# Nanobody variants against the radical SAM core of a tRNA methylthiotransferase

A strand phenylalanine stands out in this site, its ring shared by CDR1 and CDR3 of the starting nanobody. It belongs to the target, the radical SAM core domain of tRNA-2-methylthio-N(6)-dimethylallyladenosine synthase from Malacoplasma penetrans. Binding has not been measured, and every structure and outcome here is a computed prediction.

Target sequence: RTNNLKGFVNVMYGCDKFCTYCIVPMTRGKIRSRRKEDILDEVHQMISEGYKEVTLIGQNVNSYGIDFDNGENYLFNNLLEDVAKTGIERVRFTTSNPWNFTRSIVDTMKKYPNIMPHIHLPIQSGDETILKKMNRPMKIGDYIDLVDYIRANIPNCSITTDLIVGFPNETKEQFNKTLELYKRIEFDNAFTFIYSKRDGTVAAIIPDEIPLSEKKERLQELNEMVKTFSKK

Starting nanobody: EVQLVESGGGVVQPGGSLRLSCAASGFVSDIFNDYWYRQAAGIERELIATIDFQGRTKYVDSVKGRFTISRDNSENTMYLQMNSLRAEDTGLYYCARSLIWLVFYRYWGQGTLVTVSS

Predicted starting complex, target first:
Amino acid sequence: RTNNLKGFVNVMYGCDKFCTYCIVPMTRGKIRSRRKEDILDEVHQMISEGYKEVTLIGQNVNSYGIDFDNGENYLFNNLLEDVAKTGIERVRFTTSNPWNFTRSIVDTMKKYPNIMPHIHLPIQSGDETILKKMNRPMKIGDYIDLVDYIRANIPNCSITTDLIVGFPNETKEQFNKTLELYKRIEFDNAFTFIYSKRDGTVAAIIPDEIPLSEKKERLQELNEMVKTFSKK
Amino acid sequence: EVQLVESGGGVVQPGGSLRLSCAASGFVSDIFNDYWYRQAAGIERELIATIDFQGRTKYVDSVKGRFTISRDNSENTMYLQMNSLRAEDTGLYYCARSLIWLVFYRYWGQGTLVTVSS
């Protein structure tokens, strides 16, 4: 009963990746990690105010610290560990890119029981050709290997994701690969979206020949699968 | 499935007040930004108020000081308190929600009508 006191701490601003469907790098600028001292001071202040839970926030928290240019080798796994050591009751983080979610982050989560066993791990599509068009060249096998490693090391870890249907020129067969990946991973939940054109993105100049009615049918099919696995 | 449902619209005299609610359901994250938009007849939908995931608010000049956006995370509901209403405030009011990492995709409500007339 003690509590709903949950807070958020930005650990970084901007983005180090350029996605074809996303304008974040153009609107929010380059990655800028906050100093660990400022982050930890904020967490300690939250503890003194009675907060029980902190969520560490960034566009890609896995890239925390890669922009430090003073010889410092202090990355997200180090920050996550130091936040856990503050003694706050519950630590969460979002959002991660799967291509730089390192094993060291998993090992840190395993080591500290106050780091909550949930990872939001956006994949967007189960088809590697579509991922390449999105400028997210993740091999699906590597994603599966990462999830398998997480589950082997963190009991009952909840895995959630983001999925976009109807990216320009996505075929039904490519969409079906997203459904196949969903079944293989058994995602605990997902945020699902129909692709829509955004002016100023690279994807916006790609001709989009998929009828909206077909995108809606794909979204409906995907959402039924999300419901199915959410009930397990 | 994420759903947003607005309520609280109606007919009010100039100078009056209304409180709009937007209830969210479905897969829920604590890490979202919330928005109110309005659309007058023949005009494009206009963003009028935001509340970010940390509770910081912003308003367009035409409503600043008269409208207040707020949120109750325990009820998964956002609100728009509208005071000192004027005829120009008449329109459809929509709530919207985005995930902070996908700010260009939004979930939308279906809208609730506010009519300011004598």

Numbering runs sequentially along each chain and follows no antibody scheme. Each round applies changes to the reference, the best binder so far, and is compared with it.

## The target's strands and their flanking loops

Round 1 makes F27R in CDR1 and Y105R in CDR3, and is predicted to be deleterious. In the starting design, binder F27 lies against target T160, N189, A190 and F191, while binder Y105 covers target I164, F193 and Y195. Neither arginine can be placed reliably, so a mismatch between charge and these largely nonpolar patches is only a guess. The start remains the reference.

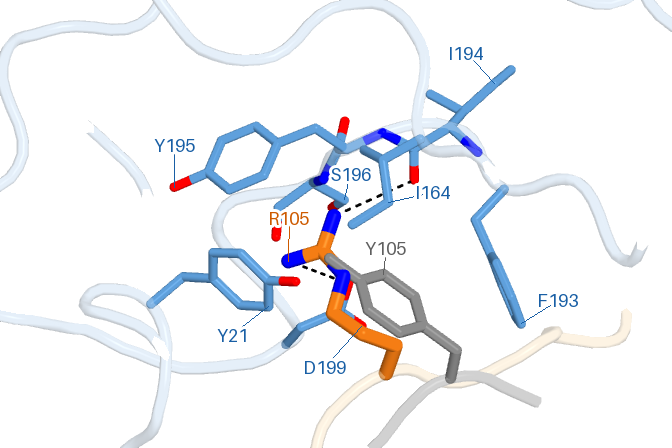
Y105R is shown near target I164, F193 and Y195, with the old side chain gray, the new one orange and target residues blue. Here and below, any dashes link polar atoms that lie close in one sampled model; some don't hold up in repeat predictions, and the text doesn't count them.

Round 2, V103P with F104D in CDR3, is predicted to be strongly beneficial. Where valine only grazes target R28, proline rests on both V24 and R28. The aspartate keeps the backbone hydrogen bond to target R198, adds a salt bridge to it, and hydrogen-bonds to the backbone of target I23. Binder Y105 also gains a hydrogen bond to the backbone of target Y21. A stiffer loop and better polar pairing may both contribute, and the pair enters the reference.

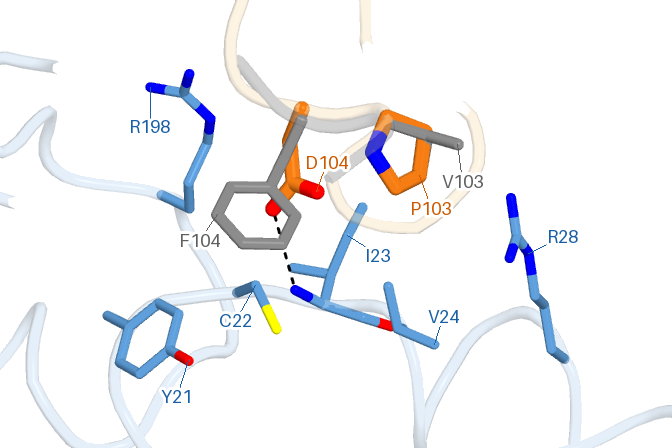
F104D and V103P are shown with target I23, V24, R28 and R198.

In round 3, D34M in CDR1 and F53I in CDR2 are predicted to be beneficial together. Position 34 has no stable contact with the target in either form, and isoleucine meets target F8 as the phenylalanine does. Elsewhere, binder D30 gains contact with target F8, and binder W101 with target T94. The changed residues' own contacts do not explain the gain. Both changes are carried forward.

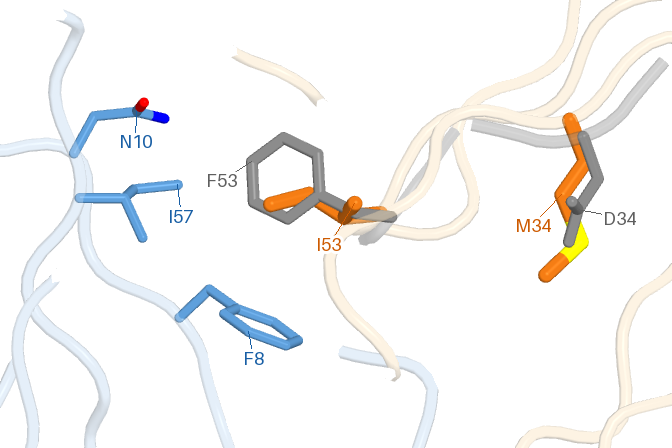
F53I and D34M are shown with target F8, N10 and I57.

## CDR3 and the pocket around target D162

Round 4 pairs Q54L in CDR2 with W101F in CDR3 and is predicted to be strongly deleterious. Binder W101 spans target T94, T95, H120 and F191, with hydrogen bonds from its side chain to D162 and from its backbone to Q59. Phenylalanine, smaller and lacking the indole NH, touches only target G58 and Q59. Leucine at 54 contacts target F8 but gives up the glutamine's hydrogen bond to that backbone. Either loss could matter, and neither change is kept.

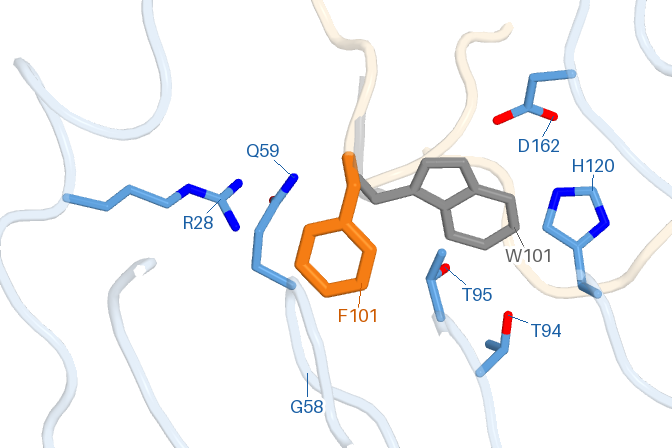
W101F is shown among target G58, Q59, T94, T95, H120 and D162.

W101I and L102T, in round 5, are also predicted to be strongly deleterious. Isoleucine reaches only target T95 and makes neither of the tryptophan's hydrogen bonds. Binder L102 sits against target D162 and F193, whereas threonine merely brushes these and Y21. The shorter, beta-branched side chains probably leave the pocket underfilled. The reference stands.

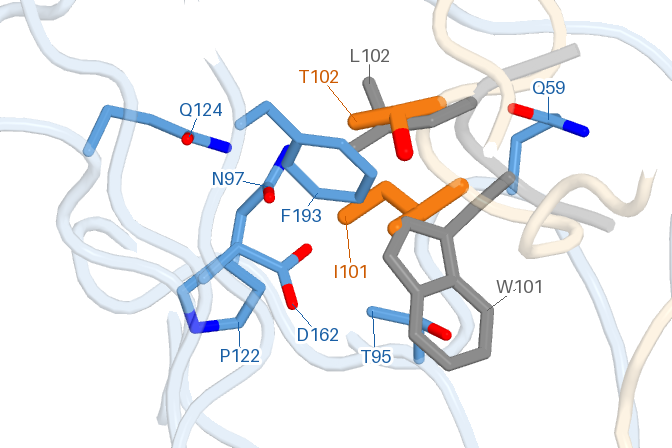
W101I and L102T are shown with target Q59, T95, D162 and F193.

Round 6 tries W101Y with D104V, a combination predicted to be deleterious. Tyrosine preserves hydrogen bonds to target Q59 and D162 and adds one to H120, but loses touch with T94 and F191. Valine at 104 stays against target R198, without the salt bridge or the bond to the I23 backbone. The penalty is milder than in rounds 4 and 5, which fits a preference for an aromatic hydrogen-bond donor at 101, although the accompanying changes differ. The pair is dropped.

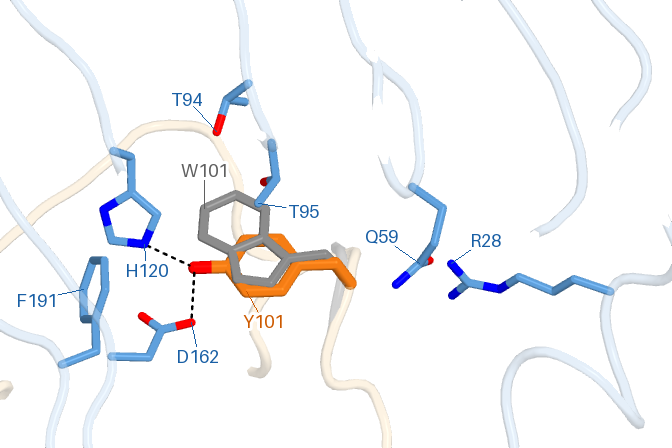
W101Y is shown with target Q59, T95, H120, D162 and F191.

In round 7, the CDR3 changes L102R and Y107S are predicted to be strongly deleterious. The arginine looks well accommodated, forming a salt bridge with target D162 and a hydrogen bond to Q124. Serine, however, loses the tyrosine's contact with target F191 and F193 and its hydrogen bond to the T192 backbone. Binder D104 and Y105 also lose their bonds to the target backbone. The missing ring, a loop displaced by arginine, or both may outweigh the new salt bridge. The reference is unchanged.

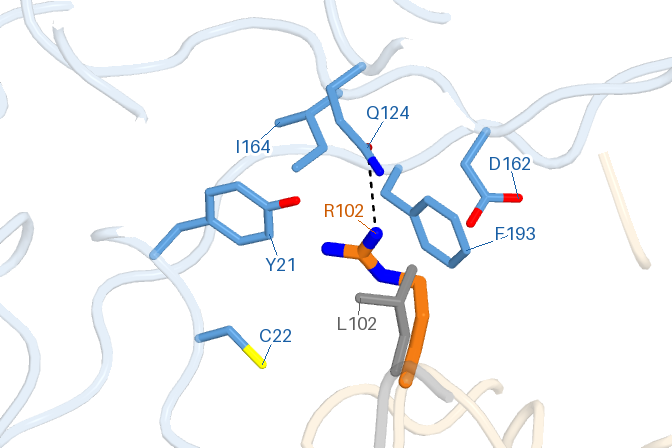
L102R is shown with target Q124, D162, I164 and F193.

Round 8 introduces L102F and P103L and is predicted to be deleterious. Phenylalanine reaches target Y21, I164 and F193 but leaves D162, and leucine at 103 keeps target R28 but not V24. Polar links disappear along the loop, from binder I100, D104 and Y105 to target R28, R198 and Y21, respectively. Added bulk or the loss of proline's rigidity plausibly shifts CDR3. Neither change is retained.

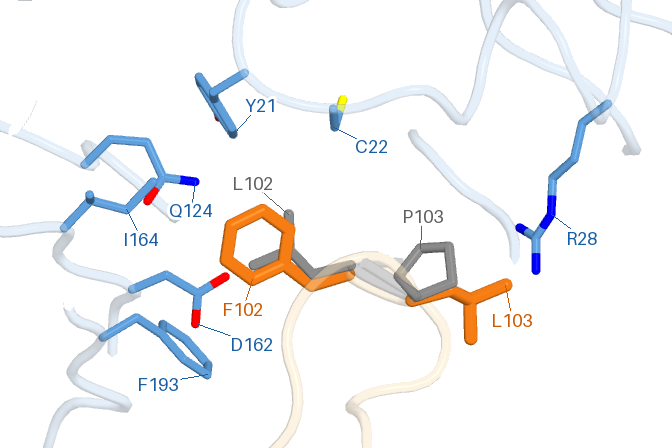
L102F and P103L are shown with target Y21, R28, D162, I164 and F193.

## CDR1 and the flanks of CDR3

Round 9, F27Y with I31L in CDR1, is predicted to be beneficial. Tyrosine stays on target N189, A190 and F191 while losing T160, and leucine meets target F8 and T94 just as isoleucine does. The salt bridge from binder D104 to target R198 drops out. These contacts offer no clear reason for the improvement. Both conservative changes join the reference.

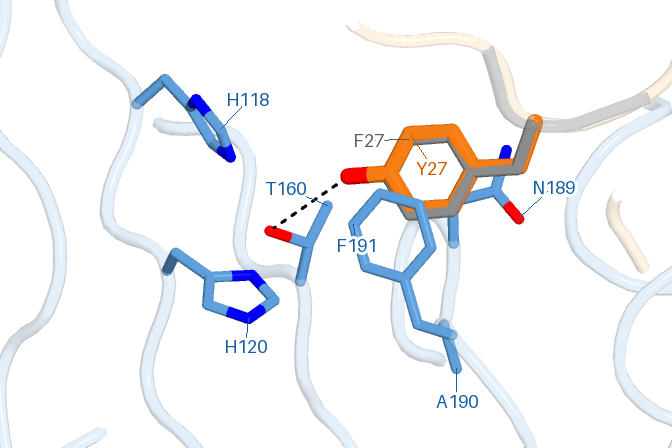
F27Y is shown with target T160, N189, A190 and F191.

For round 10, Y27T in CDR1 and L99I in CDR3 are predicted to be deleterious. Threonine gains hydrogen bonds to target N189 and the A190 backbone, but offers less surface than a ring. Binder L99 bridges target F191 and F193, whereas isoleucine reaches only F191. The new bonds apparently fail to make up for reduced nonpolar coverage, and the reference holds.

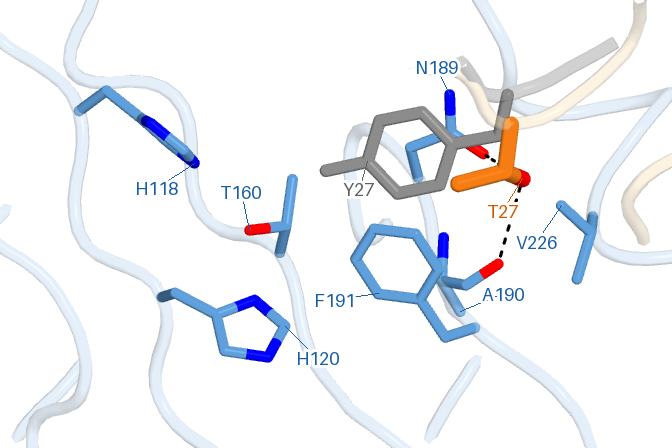
Y27T is shown beside target N189, A190 and F191.

Round 11 combines I100L and Y107E in CDR3 and is predicted to be strongly deleterious. Leucine reproduces the isoleucine's contact with target I57 and its backbone hydrogen bond to target R28. Glutamate still touches target F193 but loses the bond to the T192 backbone, and binder framework residues E1 and V2 lose their respective hydrogen bond to target N223 and contact with F191. A charge on this aromatic surface seems the likelier cause, though it is not isolated. Both changes are discarded.

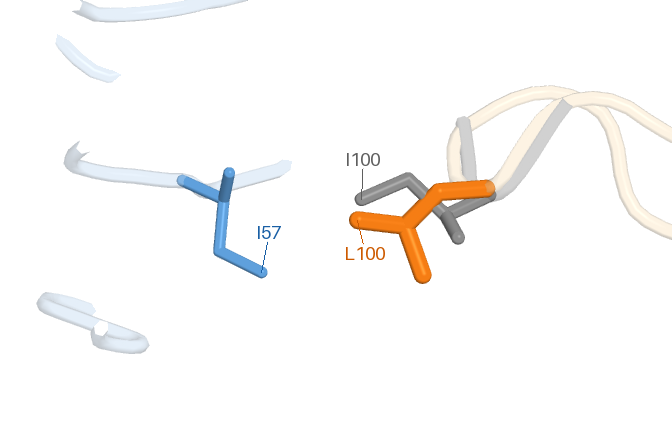
I100L is shown beside target I57.

S29V in CDR1 and Y107L in CDR3 make up round 12, which is predicted to be strongly deleterious. Valine firms up a marginal contact with target F191. Leucine at 107 touches target F193 but cannot supply the tyrosine's hydrogen bond to T192, and binder Y105 loses target S196. Serine, glutamate and leucine at 107 all accompany large penalties, suggesting that tyrosine's ring and hydroxyl matter together, though each comes with a second change. The reference stays.

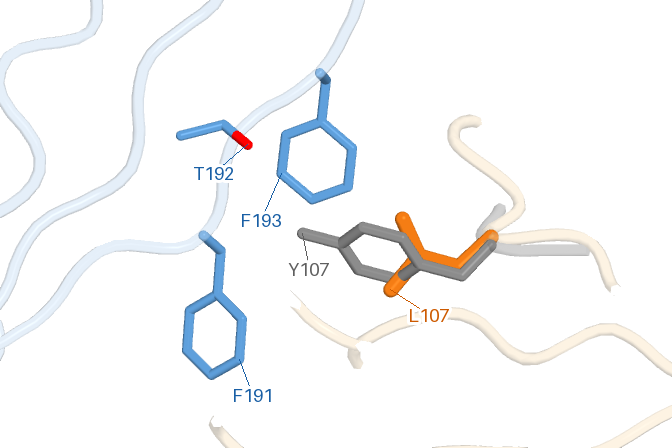
Y107L is shown with target F191, T192 and F193.

Round 13 makes Y27Q and Y105L and is predicted to be deleterious. Glutamine retains target N189 and F191 but not A190. Leucine at 105 settles on target I164 and F193, giving up Y195, S196 and the hydrogen bond to the Y21 backbone. The salt bridge from binder D104 to target R198 returns, but seemingly cannot offset the loss of the aromatic rings. Neither change is adopted.

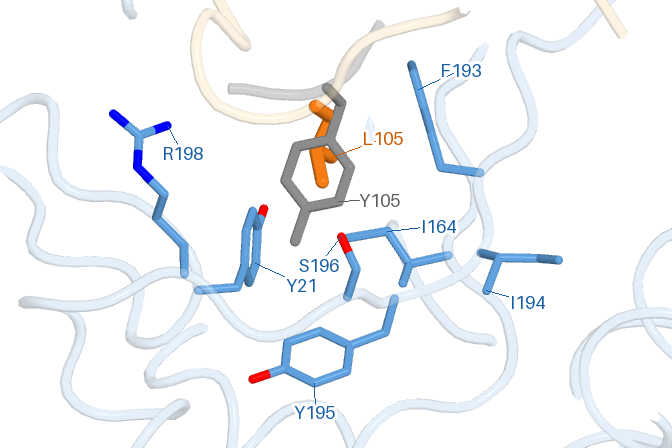
Y105L is shown with target Y21, I164, F193, Y195 and S196.

In round 14, Y27F with Q54M is predicted to be neutral. Phenylalanine covers the same patch as tyrosine and regains target T160. Methionine lies against target F8, where glutamine only skims F8 and N10. The hydroxyl at 27 therefore looks dispensable, which hints that I31L contributes in round 9, although Q54M could be masking a loss. The reference is not replaced.

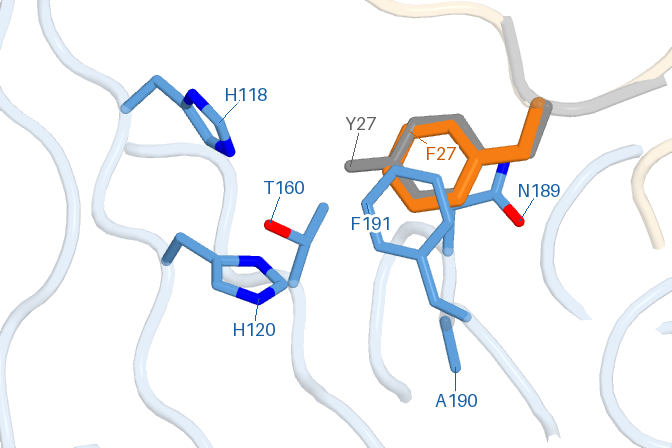
Y27F is shown with target T160, N189, A190 and F191.

## The whole interface

The best design is the reference from round 9, carrying F27Y, I31L, D34M, F53I, V103P and F104D. Together these changes are predicted to be strongly beneficial relative to the start, and the interface is modelled with confidence.

Final nanobody: EVQLVESGGGVVQPGGSLRLSCAASGYVSDLFNMYWYRQAAGIERELIATIDIQGRTKYVDSVKGRFTISRDNSENTMYLQMNSLRAEDTGLYYCARSLIWLPDYRYWGQGTLVTVSS

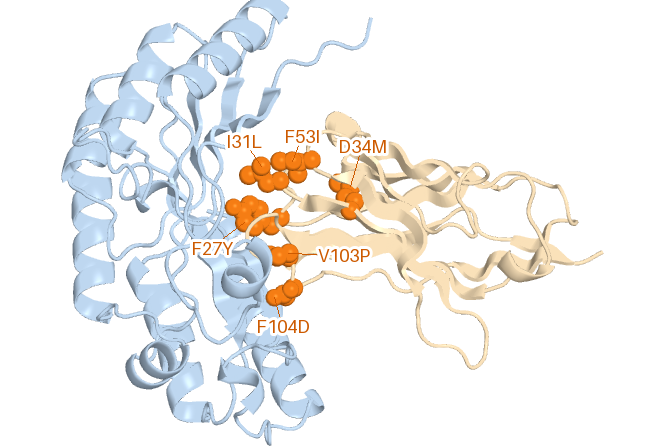
The final complex is shown with the target pale blue, the binder pale orange and the side chains that differ from the start as orange spheres.

Because every round pairs changes, preferences at single positions remain inferences. The predictions favor a CDR3 that fills the pocket around target D162, with tryptophan at 101 providing a broad ring and a hydrogen-bond donor, and leucine beside it at 102. They favor proline at 103 and aspartate at 104 against target I23, V24, R28 and R198. Along target F191 and F193, they favor leucine at 99 and tyrosines at 105 and 107, which combine aromatic contact with hydrogen bonds to the target backbone. Outside CDR3, the preferred residues are an aromatic at 27 and aliphatic side chains at 31 and 53 against target F8.

The predictions disfavor shrinking binder W101, replacing the rings at 27, 105 or especially 107, and disturbing the hydrogen bonds between CDR3 and the target backbone. In these variants, an added salt bridge or hydrogen bond does not compensate for such losses.